# Editing a helical minibinder against a DUF306 domain

Picture a methionine on a β-strand, its flexible, oily side chain in reach of two binder helices. It sits in our site on the target, a DUF306 domain-containing protein from Corynebacterium sp. HMSC074A01.

Here is the target: MLALALPLAACGGDPTWQVVAVHTDPAVPGALLADAAGLANFHISETELDGNTACADLQASIRTEDNTFTIDEVEVGAPGDCEGGARHVHEQLTSILVPGAQFRTEQLTDTELLWTSTEDTVEPPSVRLMSL

And here is our 76-residue starting binder: NLEEERRELREELMAQLIIILKSMKKGVDLEKIEKWFEYIEEKLDEYGFNDENDPLYQMYKRAKERFEQLKKEAEQ

The predicted pose of the binder on its target:
């Protein structure tokens, strides 16, 4: 057995990334409202991004290069009668997690992840996530 | 402007505390949670969130008390 090459991340499993803030419009605060907190979360690998928008399942195929991922295809389930802060964050996430969108990923600490759109604007869309 | 920054930070801290509270109801990495409390406490101090009648501060106290209980249980 060649256990000498085992990465520590593989032993720890894949984290679930909880959405804390979504910035899409600089005039609108990005923090999740209380009724949405804990409802939006994702798993991300080199080829897939899947999770929940607070209102619906979201599954996407992605391509990863260095610390950047690009969305190829995305499927979003039906949101139902989702309302309030959950509906708001669902609309934000589905507006930016679309085919062709590209994000730079930064792991700011062991528990904090930031996705920033690579579009060339002063305040590009971003998603801040936490792992517990 | 500082007032807007403080208002936005308040809402972000609220979301973080709710997520922490939910996670402490199941298996949880206490070291990760401690790092989040260090961040939250630094921001509470920096922006002067210390009013005992403020829902943000009340939620922080509740979450911190629960976290301290979990740490004592883990120490045996």
């Amino acid at each position: 057995m060649l256990a000498l090459a085992l990465p520590l991340a593989a032993c720890g499993g894949d984290p679930t990334w909880q959405v804390v803030a979504v910035h899409t419009d600089p005039a609108v605060p990005g923090a999740l409202l209380a009724d949405a907190a804990g409802l939006a979360n994702f798993h991300i690998s080199e080829t897939e991004l899947d999770g929940n928008t607070a209102c619906a399942d979201l599954q996407a195929s992605i391509r990863t290069e260095d610390n950047t991922f690009t969305i190829d295809e995305v499927e979003v389930g039906a949101p139902g009668d989702c309302e309030g802060g959950a509906r708001h964050v669902h609309e934000q996430l589905t507006s930016i997690l679309v085919p062709g969108a590209q994000f730079r990923t930064e792991q700011l600490t062991d528990t904090e992840l930031l996705w920033t759109s690579t579009e060339d604007t002063v305040e590009p869309p971003s998603v801040r996530l936490m792992s517990l | 402007n500082l007032e807007e920054e403080r208002r936005e930070l308040r809402e972000e801290l609220m979301a973080q505390l709710i997520i922490i509270l939910k996670s402490m109801k199941k298996g949880v990495d206490l070291e990760k949670i401690e790092k989040w409390f260090e961040y939250i406490e630094e921001k509470l101090d920096e922006y002067g969130f210390n009013d005992e009648n403020d829902p943000l501060y009340q939620m922080y106290k509740r979450a911190k008390e629960r976290f301290e209980q979990l740490k004592k249980e883990a120490e045996q």

Every structure and binding effect we discuss is computed, not measured.

That methionine is the target's M130. The binder's first helix lies against it and the target's Q18, V20, A34, A37 and R128, while the second reaches the target's D110 to E112 and M130 to L132. Edits are always to the binder, and each variant is compared with the running best, initially the starting design.

## W36D

Owing to W36D, the predicted complex weakens sharply. The tryptophan, on the second helix, rests against the target's T111, E112, M130 and L132; with aspartate, the binder cannot be placed reliably. A negative charge may be unwelcome so near the target's acidic D110 and E112.

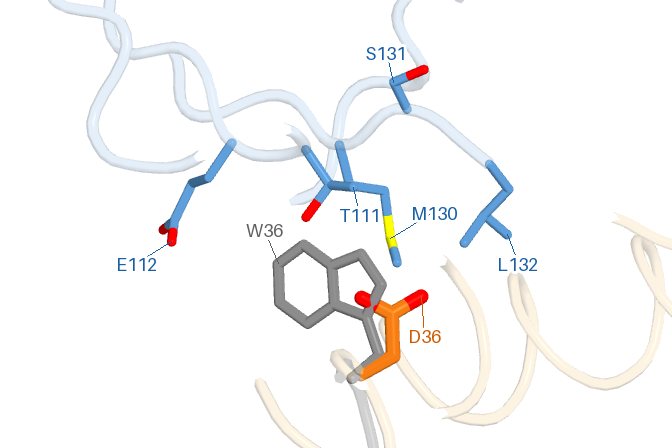
W36D, overlaid on the earlier pose near target T111, E112 and M130 to L132, with the old side chain gray, the new one orange and target residues blue. These views use one predicted model apiece and draw its polar contacts as dashes; a bond that most other predictions lack is treated as absent in the text.

## E12H

Once E12H is introduced, the modelled interaction is far weaker. This first-helix glutamate touches the target's V20 and forms a salt bridge with its R128. Histidine offers no negative charge to that arginine, which may be why the pose becomes uncertain.

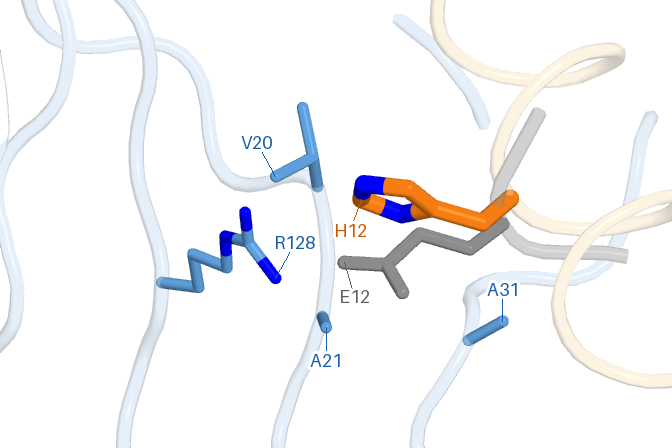
E12H beside target V20, A21, A31 and R128.

## E12P

Predicted binding after E12P deteriorates badly, again without a dependable pose. Proline also gives up the salt bridge to the target's R128, and probably distorts the helix besides.

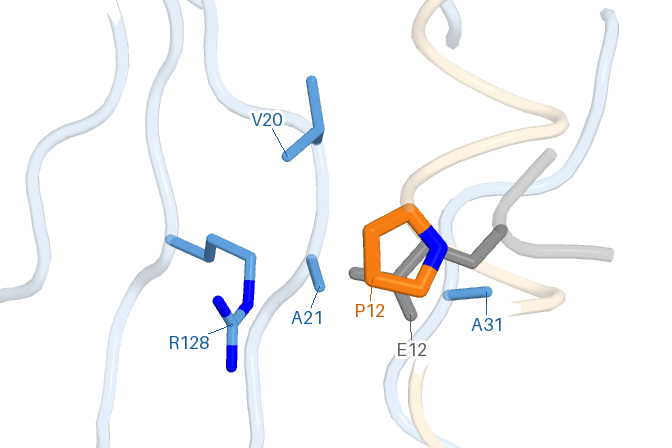
E12P with target V20, A21, A31 and R128.

## I20P

With I20P, the computed complex is much weaker, its arrangement unclear. This first-helix isoleucine only grazes the target's M130. Proline takes away hydrophobic bulk and a backbone hydrogen-bond donor, and either could matter.

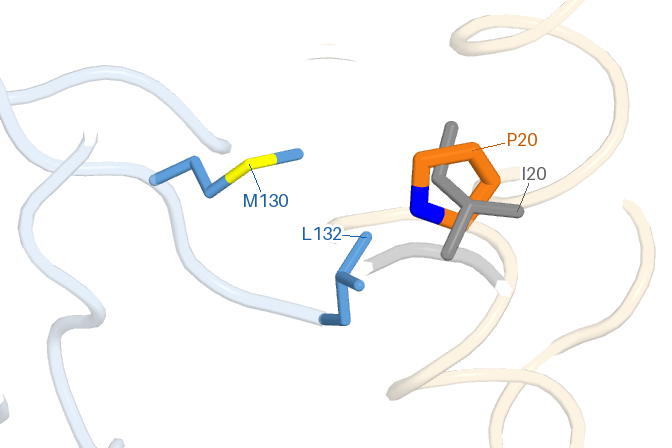
I20P, overlaid on the earlier pose near target M130 and L132.

## K32E

Once K32E is in place, the predicted interaction falls off steeply. The second-helix lysine lies against the target's T111 and L132 and hydrogen-bonds to its S131. With glutamate, no trustworthy pose emerges; perhaps this acidic part of the target prefers a positive neighbour.

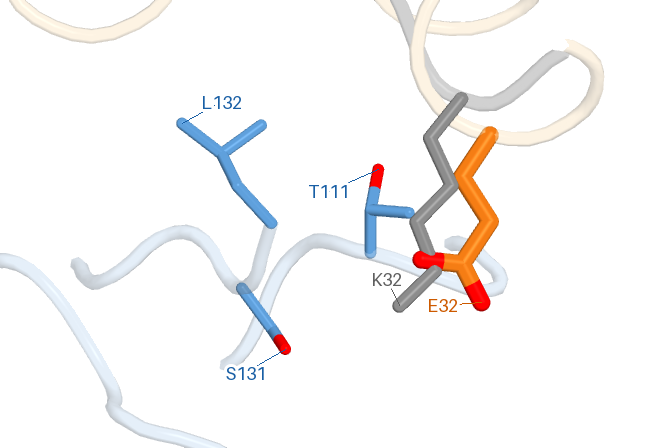
K32E beside target T111, S131 and L132.

## E4R

Predicted binding after E4R improves. Neither residue, early in the first helix, holds a steady contact with the target, so contacts don't explain the gain. A longer-range attraction to the acidic target is one possibility. We carry E4R forward.

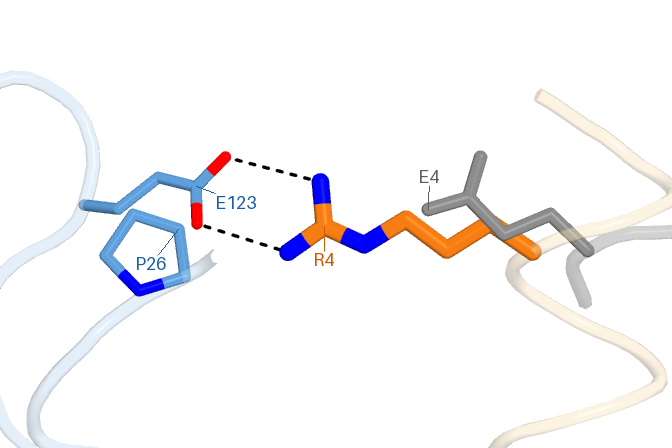
E4R near target P26 and E123, with the old binder overlaid on the new pose.

## W36N

Owing to W36N, the predicted complex strengthens greatly. Asparagine gives up the ring's packing against the target's E112 and L132, keeps the M130 contact and a hydrogen bond to the S131 backbone, and now hydrogen-bonds to T111. Elsewhere, the binder's E12 and Q16 gain hydrogen bonds to the target's H23 and E112 respectively, and its I19 reaches the target's L132.

A smaller side chain may let the helices settle closer. Recall that aspartate is almost the same shape: the contrast points to charge, although that variant also lacked R4. The running best is now E4R+W36N.

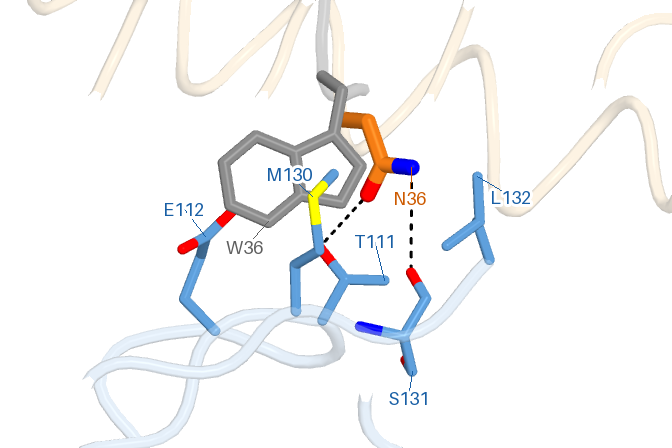
W36N among target T111, E112, M130, S131 and L132.

## A15V

Once A15V is introduced, the modelled interaction weakens severely, leaving no reliable pose. This first-helix alanine just brushes the target's V20, L32 and A37. There is probably too little room for a branched valine.

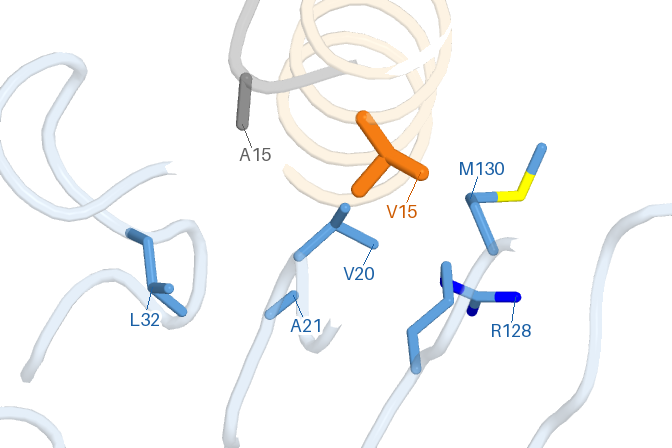
A15V with target V20, A21, L32, R128 and M130.

## I33V

Predicted binding after I33V remains comparable. The shorter side chain, on the second helix, loses steady contact with the target's L132, so that contact appears dispensable. We keep isoleucine.

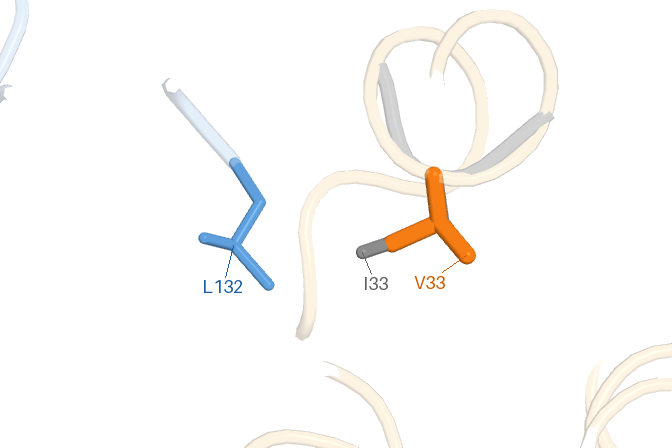
I33V beside target L132.

## S23A

With S23A, the computed complex holds about as before. Alanine, on the first helix, nestles against the target's L132, which serine only skims, and the binder's E12 picks up the target's V20. But the binder's I19 and I33 let go of L132, so the changes may cancel. Serine stays.

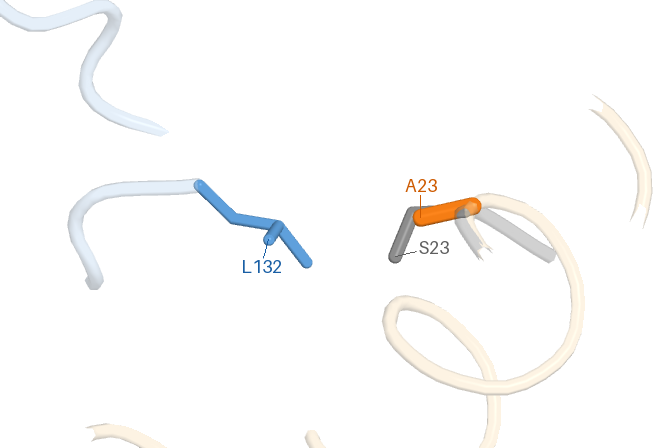
S23A beside target L132.

## L21M

Once L21M is made, the predicted interaction persists essentially unaltered. Neither hydrophobic side chain at this first-helix position steadily touches the target, and we keep leucine.

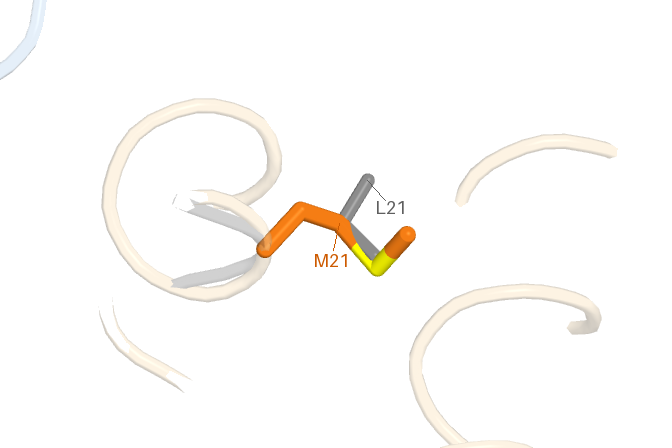
L21M, with no target residue close enough to draw.

## L2Y

Expected binding after L2Y stays similar. Here at the start of the first helix, neither leucine nor tyrosine has a lasting target contact. The running best stands.

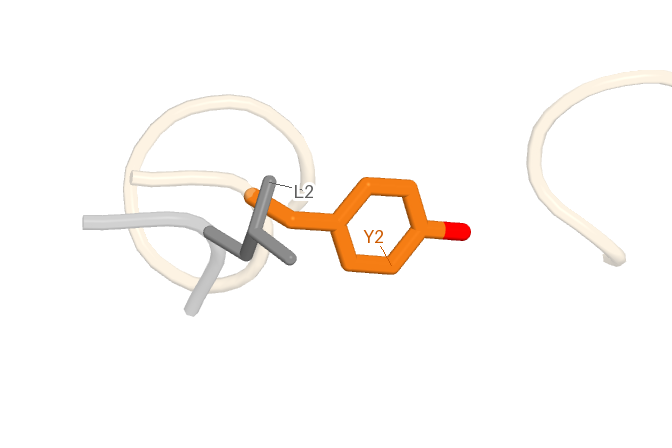
L2Y, with no target residue in drawing range.

## I19M

Owing to I19M, the predicted complex weakens markedly. Isoleucine, on the first helix, fits among the target's Q18, V20, A37, M130 and L132. Methionine loses V20 and A37 and picks up S131, and the binder sits differently. Being hydrophobic seems insufficient here; the compact, branched shape probably matters.

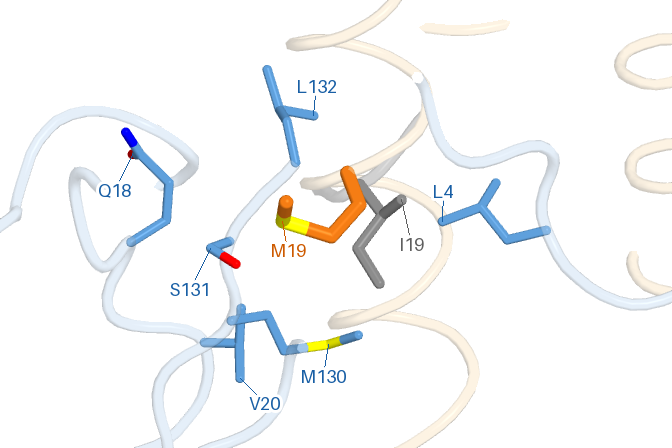
I19M near target Q18, V20 and M130 to L132, with the old binder overlaid on the new pose.

## I18H

Once I18H is introduced, the modelled interaction hardly changes. The first-helix isoleucine covers the target's A34 and A37, while histidine keeps only A34. This loop contact seems forgiving, but the edit is not carried forward.

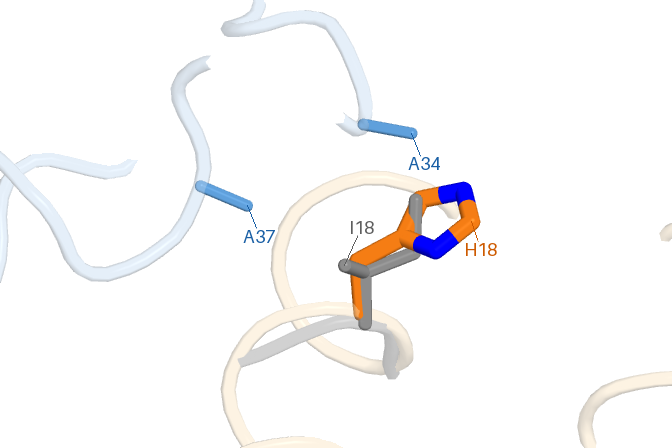
I18H beside target A34 and A37.

## Q16E

Predicted binding after Q16E drops heavily, and the pose is in doubt. This first-helix glutamine lies on the target's V20 and M130 and hydrogen-bonds to its E112. Glutamate keeps the shape but replaces a hydrogen-bond donor with a charge that likely repels E112.

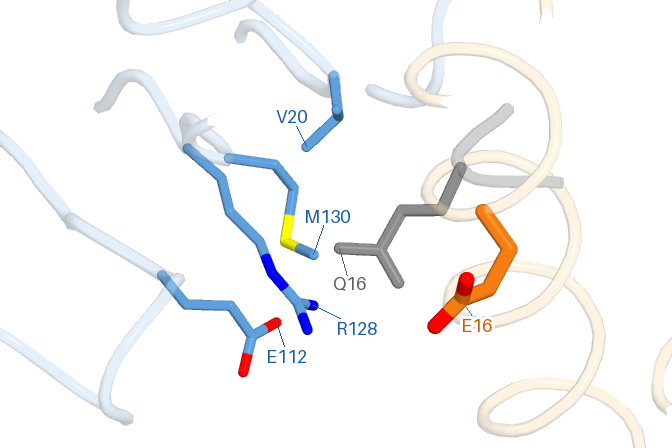
Q16E among target V20, E112, R128 and M130.

## I20A

With I20A, the computed complex is far weaker and has no convincing pose. In the running best, this isoleucine sits against the target's M130. Alanine suits a helix well, so taking this together with proline, we can infer that the side chain's bulk matters.

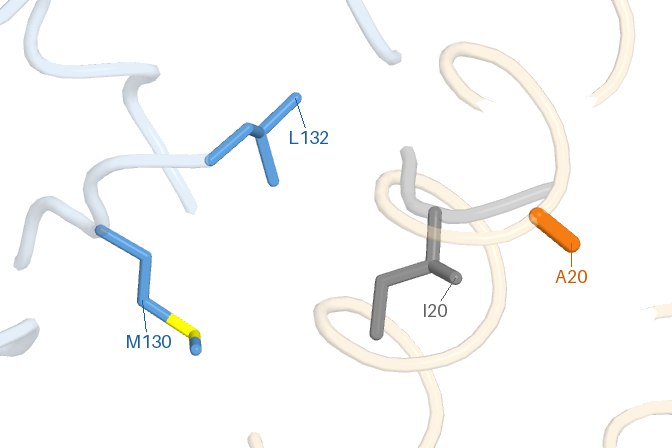
I20A near target M130 and L132.

## K32Q

Once K32Q is introduced, the predicted interaction weakens greatly, with the binder's placement uncertain. The lysine's steady contact is now just with the target's L132, which hardly explains so large a loss. Since glutamine and glutamate both fare poorly, its positive charge or its length may be needed.

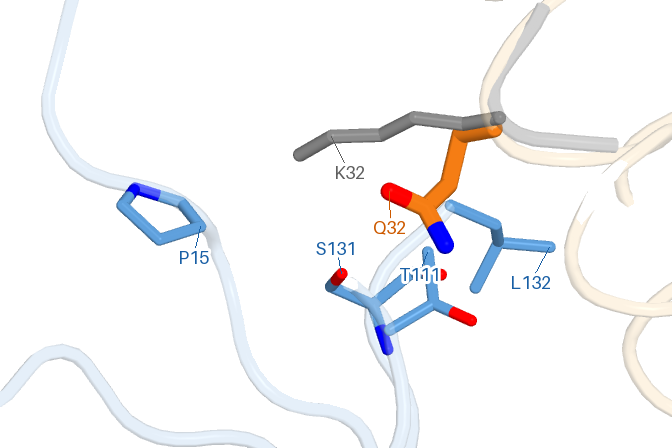
K32Q, overlaid on the earlier pose near target P15, T111, S131 and L132.

## Q16F

Predicted binding after Q16F deteriorates sharply. Phenylalanine keeps the target's M130 but loses V20 and the hydrogen bond to E112. The binder's K32 gains a hydrogen bond to the target's L132 backbone, but binder I20, I33 and K35 lose their packing on target M130, L132 and T111 respectively. Like glutamate, the ring cannot donate a hydrogen bond to E112, and its bulk may also displace the helices.

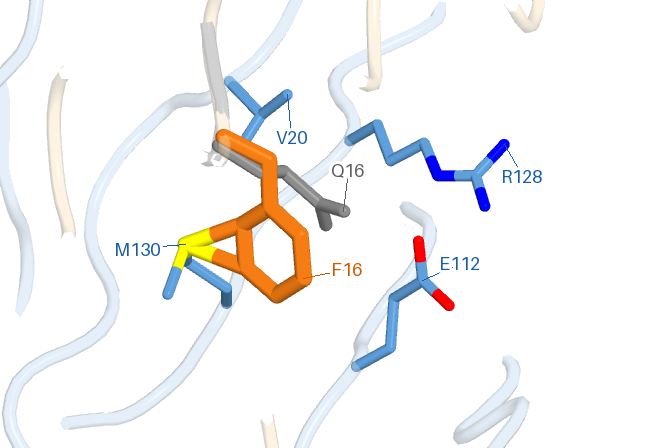
Q16F among target V20, E112, R128 and M130.

## What this target wants

Our best design is E4R+W36N, predicted to bind far better than the start, with a confidently modelled interface.

Its sequence is: NLERERRELREELMAQLIIILKSMKKGVDLEKIEKNFEYIEEKLDEYGFNDENDPLYQMYKRAKERFEQLKKEAEQ

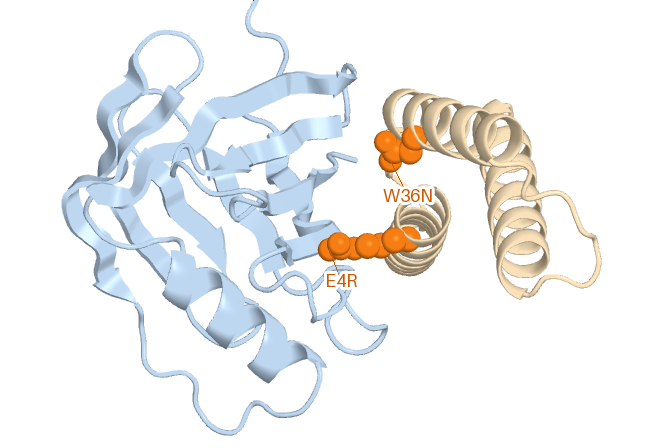
The final complex, with the target pale blue, the binder pale orange and the side chains that differ from the start as orange spheres.

So what do the predictions favor? At the centre, they favor branched hydrophobic side chains at binder positions 19 and 20 against the target's M130, with a small alanine at 15. Around that, they favor neutral amides: binder Q16 bonding to target E112, and binder N36 to target T111 and the S131 backbone.

They also favor well-placed charges, with glutamate at binder position 12 for the target's R128 and H23, and lysine at 32. In the final model, the binder's R4 forms a salt bridge with target E123 and a hydrogen bond to the P26 backbone. Binder K22, K35 and Y39 also make polar contacts, though no variant tests them.

Binder positions 2, 18, 21, 23 and 33 tolerate the edits tried. The predictions argue against proline at 12 or 20, extra bulk at 15 or 16, reshaping 19, trimming 20, removing the charges at 12 or 32, and placing acids at 16, 32 or 36, near the target's own acidic patch.